Q: The target is a DinB-like domain-containing protein from unclassified Candidatus Eisenbacteria, possibly just one domain of it.

Target sequence: MTESERLAEELDKALNGGAWHGPSWREALEGVSRQAALGRPIPEAHSIAEIVLHATTWHDVVRRRLEGETPQVPDAEDWPPADLPEDDVWSAVLGRLFESGRALCETVRRFPAERLLEQRPRVDDTWFALISGELQHVLYHAGQIAVLKKSTGRV

Starting minibinder: HPSIAELFRRDRESMADFIESEPGGDEGADLARDFREAFAAVDLDPDATFLDYIRAFAEGLRRFSRRLLRRHIRSDFDFSDLFDAYLKYRSQ

Predicted complex (target, then binder):
Amino acid sequence: MTESERLAEELDKALNGGAWHGPSWREALEGVSRQAALGRPIPEAHSIAEIVLHATTWHDVVRRRLEGETPQVPDAEDWPPADLPEDDVWSAVLGRLFESGRALCETVRRFPAERLLEQRPRVDDTWFALISGELQHVLYHAGQIAVLKKSTGRV
Amino acid sequence: HPSIAELFRRDRESMADFIESEPGGDEGADLARDFREAFAAVDLDPDATFLDYIRAFAEGLRRFSRRLLRRHIRSDFDFSDLFDAYLKYRSQ
Repeated sequence: MTESERLAEELDKALNGGAWHGPSWREALEGVSRQAALGRPIPEAHSIAEIVLHATTWHDVVRRRLEGETPQVPDAEDWPPADLPEDDVWSAVLGRLFESGRALCETVRRFPAERLLEQRPRVDDTWFALISGELQHVLYHAGQIAVLKKSTGRV
Repeated sequence: HPSIAELFRRDRESMADFIESEPGGDEGADLARDFREAFAAVDLDPDATFLDYIRAFAEGLRRFSRRLLRRHIRSDFDFSDLFDAYLKYRSQ
């Protein structure tokens, strides 16, 4: 197993479960209704729905960067507005989150492990820094969702 | 090029410095102190792997997030935007 395969496995656990500590995104989002996802129980924090859309953007941005693209991320794409008029829209948003996460995991898995410490073109950091930053970002927001879930779900 | 352990130590200091400078003043200093304390017992052996880095950083961030959540309830400061800004800065 290469180091890139180990990193991809860790990212998959953070999203889908099998982590030995803390909830994965699937566990944190389990049972979250559309109404709970739109709620703002902590007024200064983002809603669960906003965090899900934000994470989906960054799954795609990091994947594209690993694949050699240089996407720019304007503010409206970084934090898209959460417009969930119906439950099937919420279900579709969750579907895109996990599909973008799966695609990111596959790209990390295929990334040449011998290149992880190489500096990225026109960026003052390594490929490993990009992958580890994304993984830490995913872990951070999983914890944030878990806190928000407890705060909005009176259940 | 640096070892994984050297990279880990550089990155946690870089993040602590970022946390201090963004709010500035006493609040920045307090947050940076909380961050360094959360990471105080989190270090890596010289032969650490990339996975060791990931798990150590995640543990430090978990400890910091628990402290910050308690502080956030008592403060107007929104740490989630600052931390997110740092990760985006690192990933440019």

A: Every structure and outcome here is computed, so the verdicts reflect predicted interfaces rather than measured affinities.

Q: The binder's loop residue S91 makes a backbone hydrogen bond to target R65. Which is predicted to bind more tightly, S91A or the starting design?

A: Neither; they look equivalent. Alanine keeps that bond, which probably needs no particular side chain, although binder R10 loses its salt bridge to target D125. The starting design remains the template, the best design so far and the base for each new mutant.

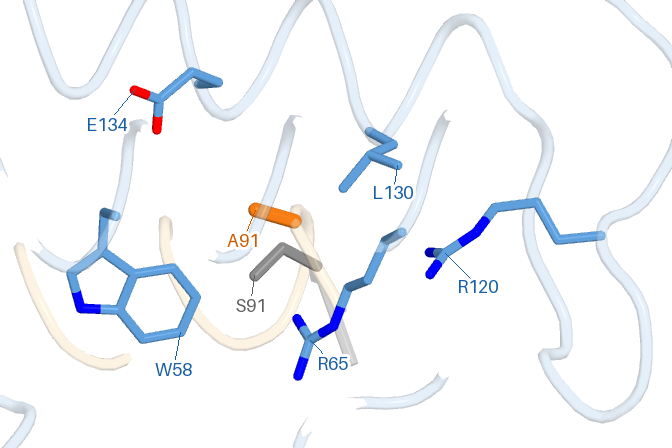
S91A near target R65 and R120, with the old side chain gray, the new one orange and target residues blue. These views use one predicted model apiece and draw its polar contacts as dashes; the discussion ignores those that don't recur across predictions.

Q: F50, in the binder's third helix, lies against target E3, L116, L117 and F128. Would F50I disrupt binding?

A: Yes, predicted binding suffers. The mutant cannot be placed reliably on the target, so its contacts are unknown. Isoleucine may be too small to cover this largely hydrophobic patch.

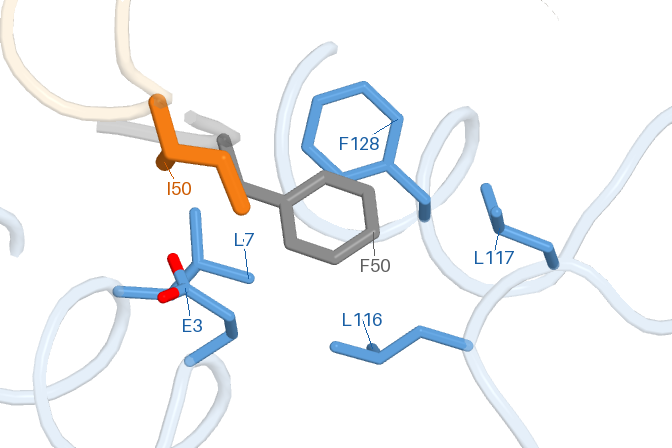
F50I with target L116, L117 and F128.

Q: S65, on the same helix, has no consistent contact with the target. What is the net effect of S65F?

A: A net loss in predicted binding. The ring reaches target Y140 and G143, and binder A58 and R62 meet target H21, but binder I54 leaves target F128. The added bulk may shift the helix, trading an established contact for less useful ones.

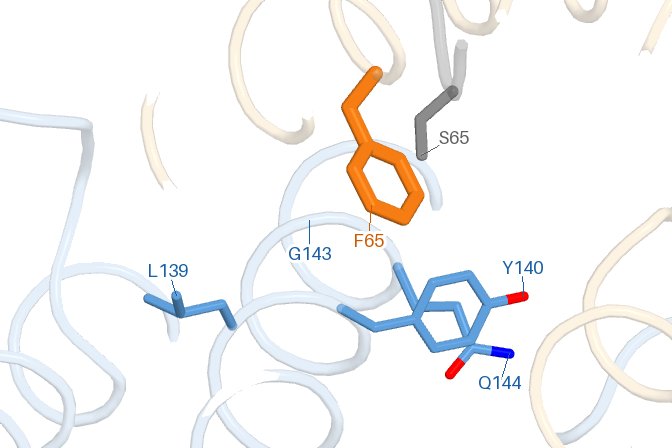
S65F with target Y140 and G143.

Q: Binder L51, also in helix 3, touches target E10. Does L51I outperform the template?

A: Yes, it is predicted to. Isoleucine contacts target R6 and L7 as well as E10, and binder A58 gains a backbone hydrogen bond to target Q136. Branching closer to the backbone seems to suit this face of the target's helix. L51I joins the template.

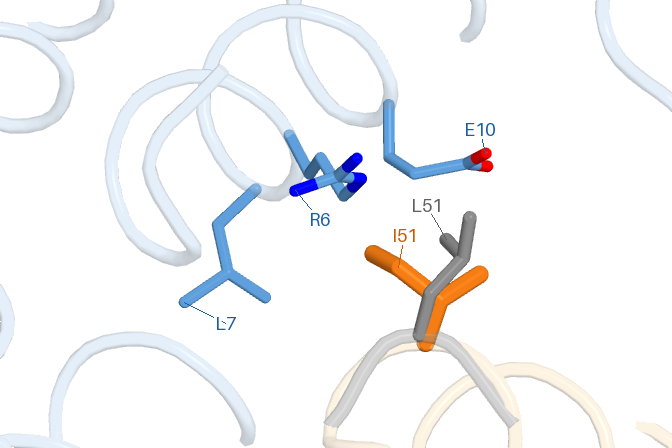
L51I with target R6, L7 and E10.

Q: I73, in binder helix 4, makes no lasting target contact. Is it true that I73P would leave binding unaffected?

A: Yes, essentially unaffected in the prediction. Proline makes no lasting contact either, and although it often strains helices, it appears tolerated here. The template keeps isoleucine.

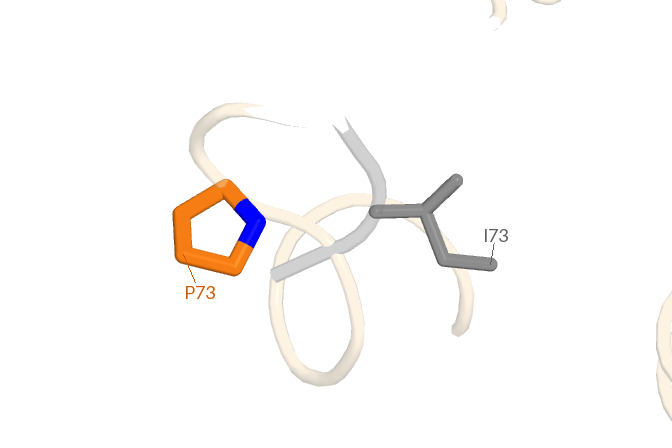
I73P, with the old binder overlaid on the new pose and no target residue close enough to draw.

Q: Further along helix 4, F83 rests against target Q136 and H137. How does F83L look?

A: Promising: predicted binding improves. Leucine contacts target Y140 instead. A smaller, flexible hydrophobic side chain may nestle beside that tyrosine more comfortably than a rigid ring. F83L is carried forward.

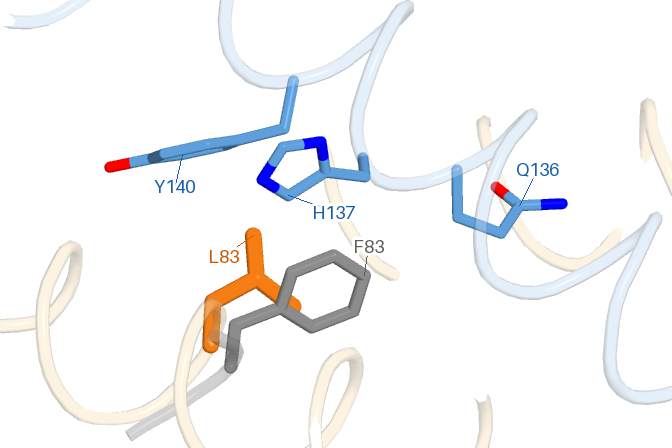
F83L with target Q136, H137 and Y140.

Q: K88, late in binder helix 4, touches target W58 and forms a salt bridge with target D78. Which should bind more tightly, K88I or the template?

A: The mutant, by prediction. Isoleucine gives up the salt bridge but sits against target W58 and H137. Elsewhere, binder L61 and S65 reach target Y140, and binder I73 reaches target I42. Covering the aromatic rings is probably worth more than an exposed charge pair. K88I enters the template.

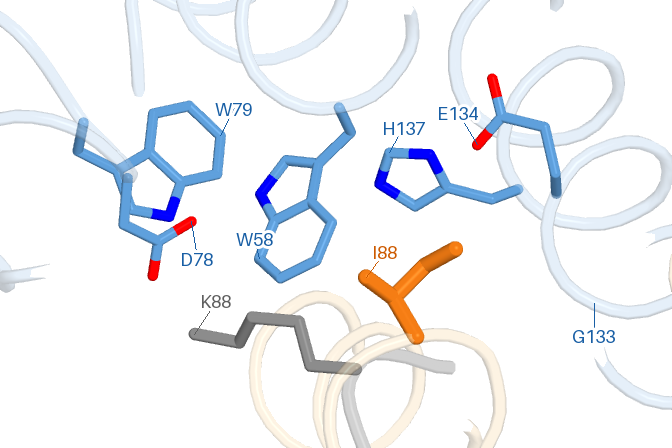
K88I with target W58, D78 and H137.

Q: A58, in binder helix 3, touches target W20 and has that backbone bond to Q136. Would A58N disrupt binding?

A: Yes, predicted binding falls sharply. Asparagine still touches W20, but the backbone bond goes, and binder L61 and S65 part from target Y140. A larger, polar side chain probably keeps the helix from approaching closely.

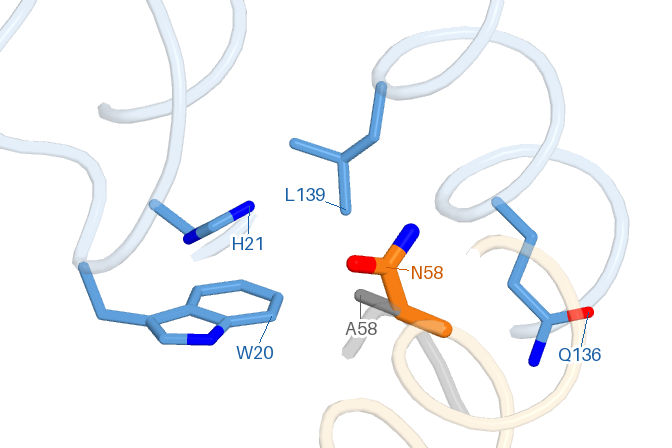
A58N with target W20 and Q136.

Q: What is the net effect of A58K, replacing the same alanine beside target W20 and Q136?

A: A large predicted loss, with no trustworthy binding pose to inspect. Together with asparagine, this suggests a tight spot with little room for size or polarity.

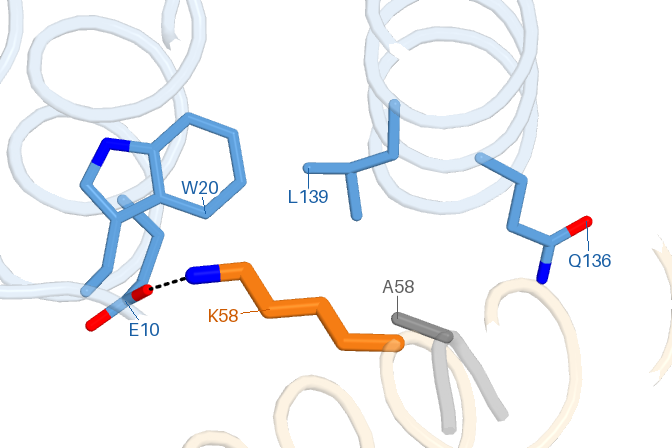
A58K with target W20, Q136 and L139.

Q: F79, in binder helix 4, leans on target Y140. Does F79Y outperform the template?

A: No, it is predicted to underperform. The tyrosine holds no stable target contact, and binder D76 loses its hydrogen bond to Y140. The extra hydroxyl may be hard to accommodate, displacing the ring.

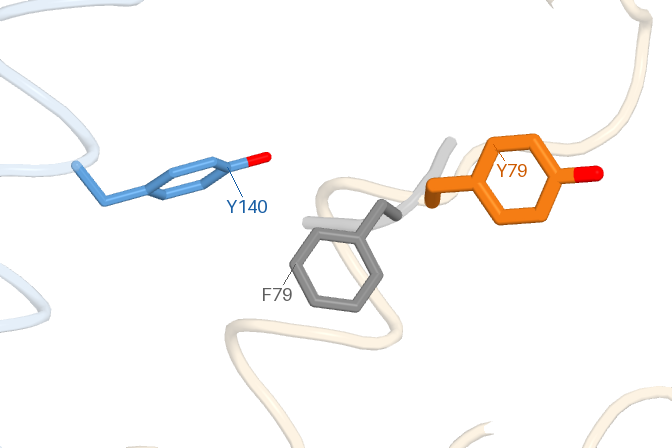
F79Y with target Y140.

Q: Binder I51 contacts target R6, L7 and E10. Is it true that I51S would leave binding unaffected?

A: No, predicted binding drops steeply. Serine only grazes target E3, R6 and E10, and binder Y89 loses target W58 and D78 at the far end of the interface. Position 51 appears to need hydrophobic bulk, with isoleucine fitting better than leucine.

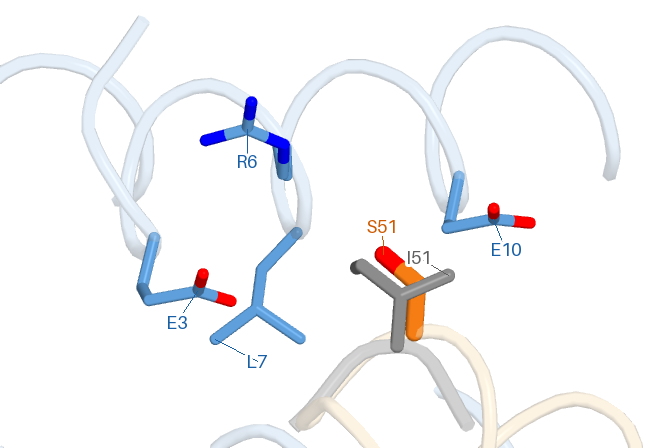
I51S with target E3, R6, L7 and E10.

Q: R90, in the binder's terminal loop, forms a salt bridge with target D125. How does R90V look?

A: Poor; predicted binding deteriorates badly. Valine makes a backbone hydrogen bond to target R120, but the salt bridge is gone, and binder F57 loses target Q136. The target loop carrying D124 and D125 is acidic and likely prefers a positive partner.

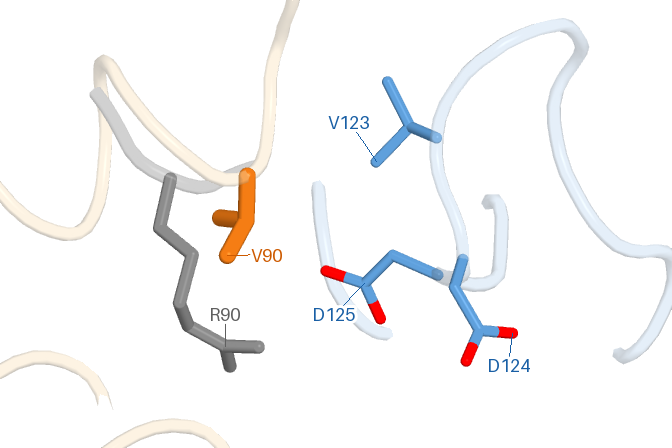
R90V with target V123, D124 and D125.

Q: Back at binder F79, against target Y140, which is expected to bind more tightly, F79L or the template?

A: The template, by a wide margin. Leucine still touches Y140, but binder L61 and D76 no longer lie against it. The phenyl ring may help organize its neighbors around that tyrosine.

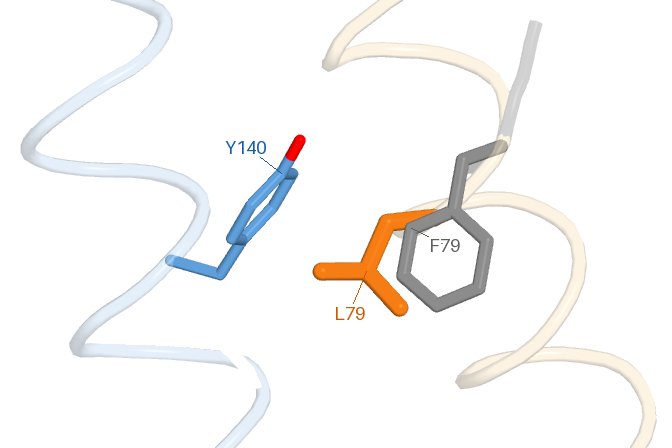
F79L with target Y140.

Q: F57, in binder helix 3, sits against target Q136. Would F57L disrupt binding?

A: Yes, severely, in the prediction. Leucine keeps the Q136 contact, yet binder L61 and S65 lose target Y140, and binder I73 loses target I42. The local contact doesn't explain the drop; perhaps the ring also supports the binder's own core.

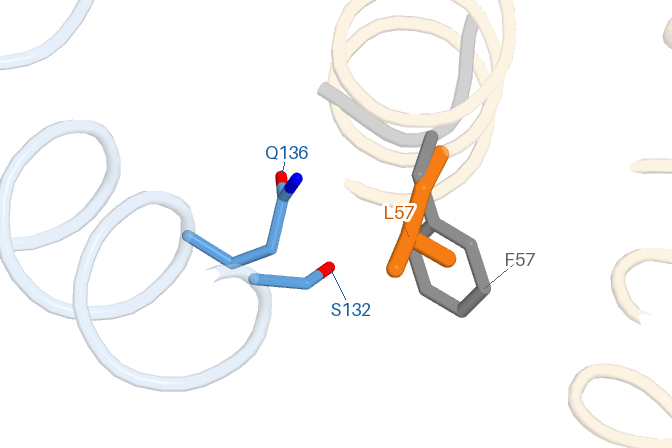
F57L with target S132 and Q136.

Q: R74, in binder helix 4, touches target I42 and E44, forming a salt bridge with the latter. What is the net effect of R74G?

A: A heavy loss in predicted binding. Glycine keeps none of those contacts, and neighboring binder I73 also leaves I42. Removing both the charge and the long side chain likely releases this target loop, and glycine may loosen the binder's helix too.

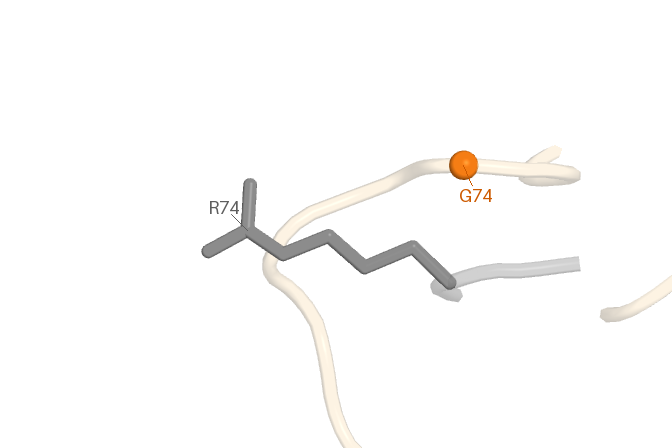
R74G, with the old binder superimposed on the new pose and no target residue near enough to show.

Q: F77, on the same helix, contacts target I42, A45, Q144, V147 and L148. Does F77L outperform the template?

A: No, it is predicted to do far worse. Leucine retains only I42 and A45. The ring apparently bridges the target's loop and helix, a gap leucine is too small to span.

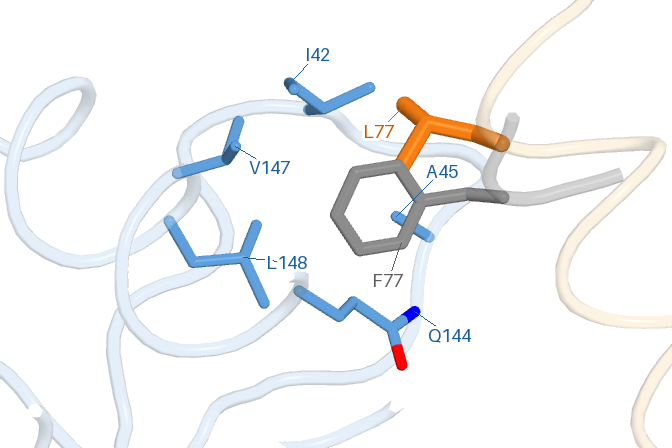
F77L with target I42, A45, Q144, V147 and L148.

Q: L68, in binder helix 3, only brushes target Y140. Is it true that L68M would leave binding unaffected?

A: No, predicted binding falls a long way. Methionine finds no regular target contact, and binder L61, S65 and I73 lose contacts. Losing so faint a touch hardly explains this, and those same neighbors let go in several other mutants. Altered packing inside the binder is one possibility.

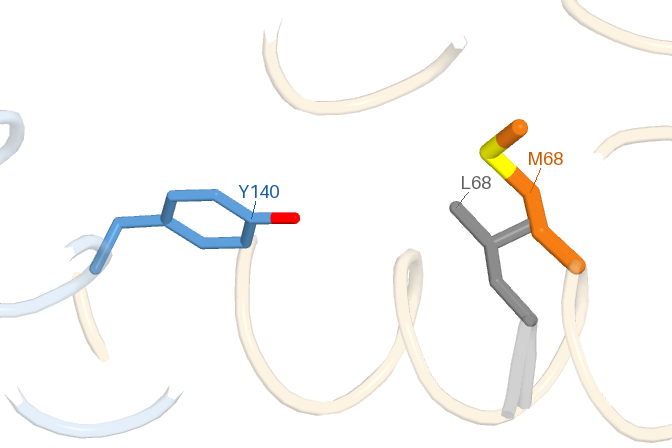
L68M with target Y140.

Q: How does F79I look, again replacing the binder ring that meets target Y140?

A: Poor; predicted binding is much weaker. Isoleucine reaches Y140, but binder L61 loses it, and binder I73 loses target I42 and V147. Both aliphatic replacements cost more than tyrosine, suggesting that ring shape matters here, preferably without a hydroxyl.

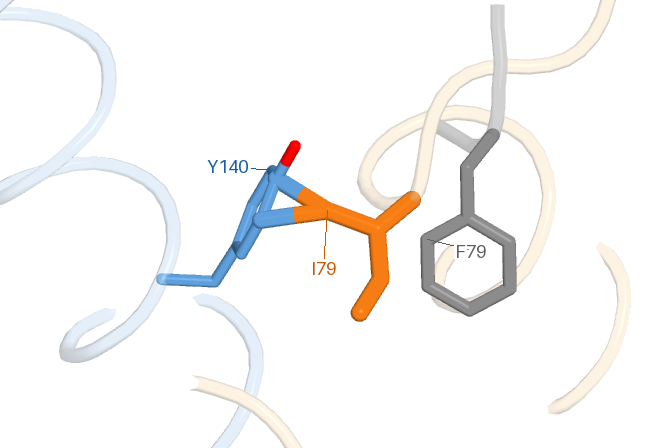
F79I with target Y140.

Q: Which design is best overall?

A: L51I+F83L+K88I, which is predicted to bind far better than the starting design and has a confidently modelled interface.

Final sequence: HPSIAELFRRDRESMADFIESEPGGDEGADLARDFREAFAAVDLDPDATFIDYIRAFAEGLRRFSRRLLRRHIRSDFDFSDLLDAYLIYRSQ

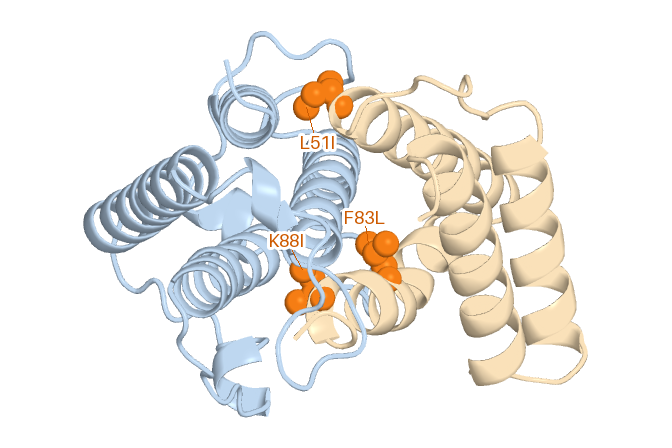
The final complex, with the target pale blue, the binder pale orange and the side chains that differ from the start as orange spheres.

Q: What does this target want from a binder?

A: The predictions favor well-fitted hydrophobic side chains along binder helices 3 and 4. On helix 3, that means phenylalanine at 50 against target L116, L117 and F128, isoleucine at 51 against target R6, L7 and E10, and a small alanine at 58 beside target W20. Binder F57 and L68 are worth keeping, though their target contacts don't show why.

On helix 4, they favor phenylalanine at 77 between target I42 and V147, phenylalanine at 79 and leucine at 83 against target Y140, and isoleucine at 88 against target W58 and H137. Binder R74 and R90 suit the acidic target residues E44 and D125, whereas the salt bridge at 88 is dispensable.

They disfavor shrinking the rings at 50, 57, 77 and 79, adding bulk at 58 or 65, placing a hydroxyl at 51 or 79, and removing either of those arginines. Positions 73 and 91 each tolerate the one substitution tried, without predicted benefit.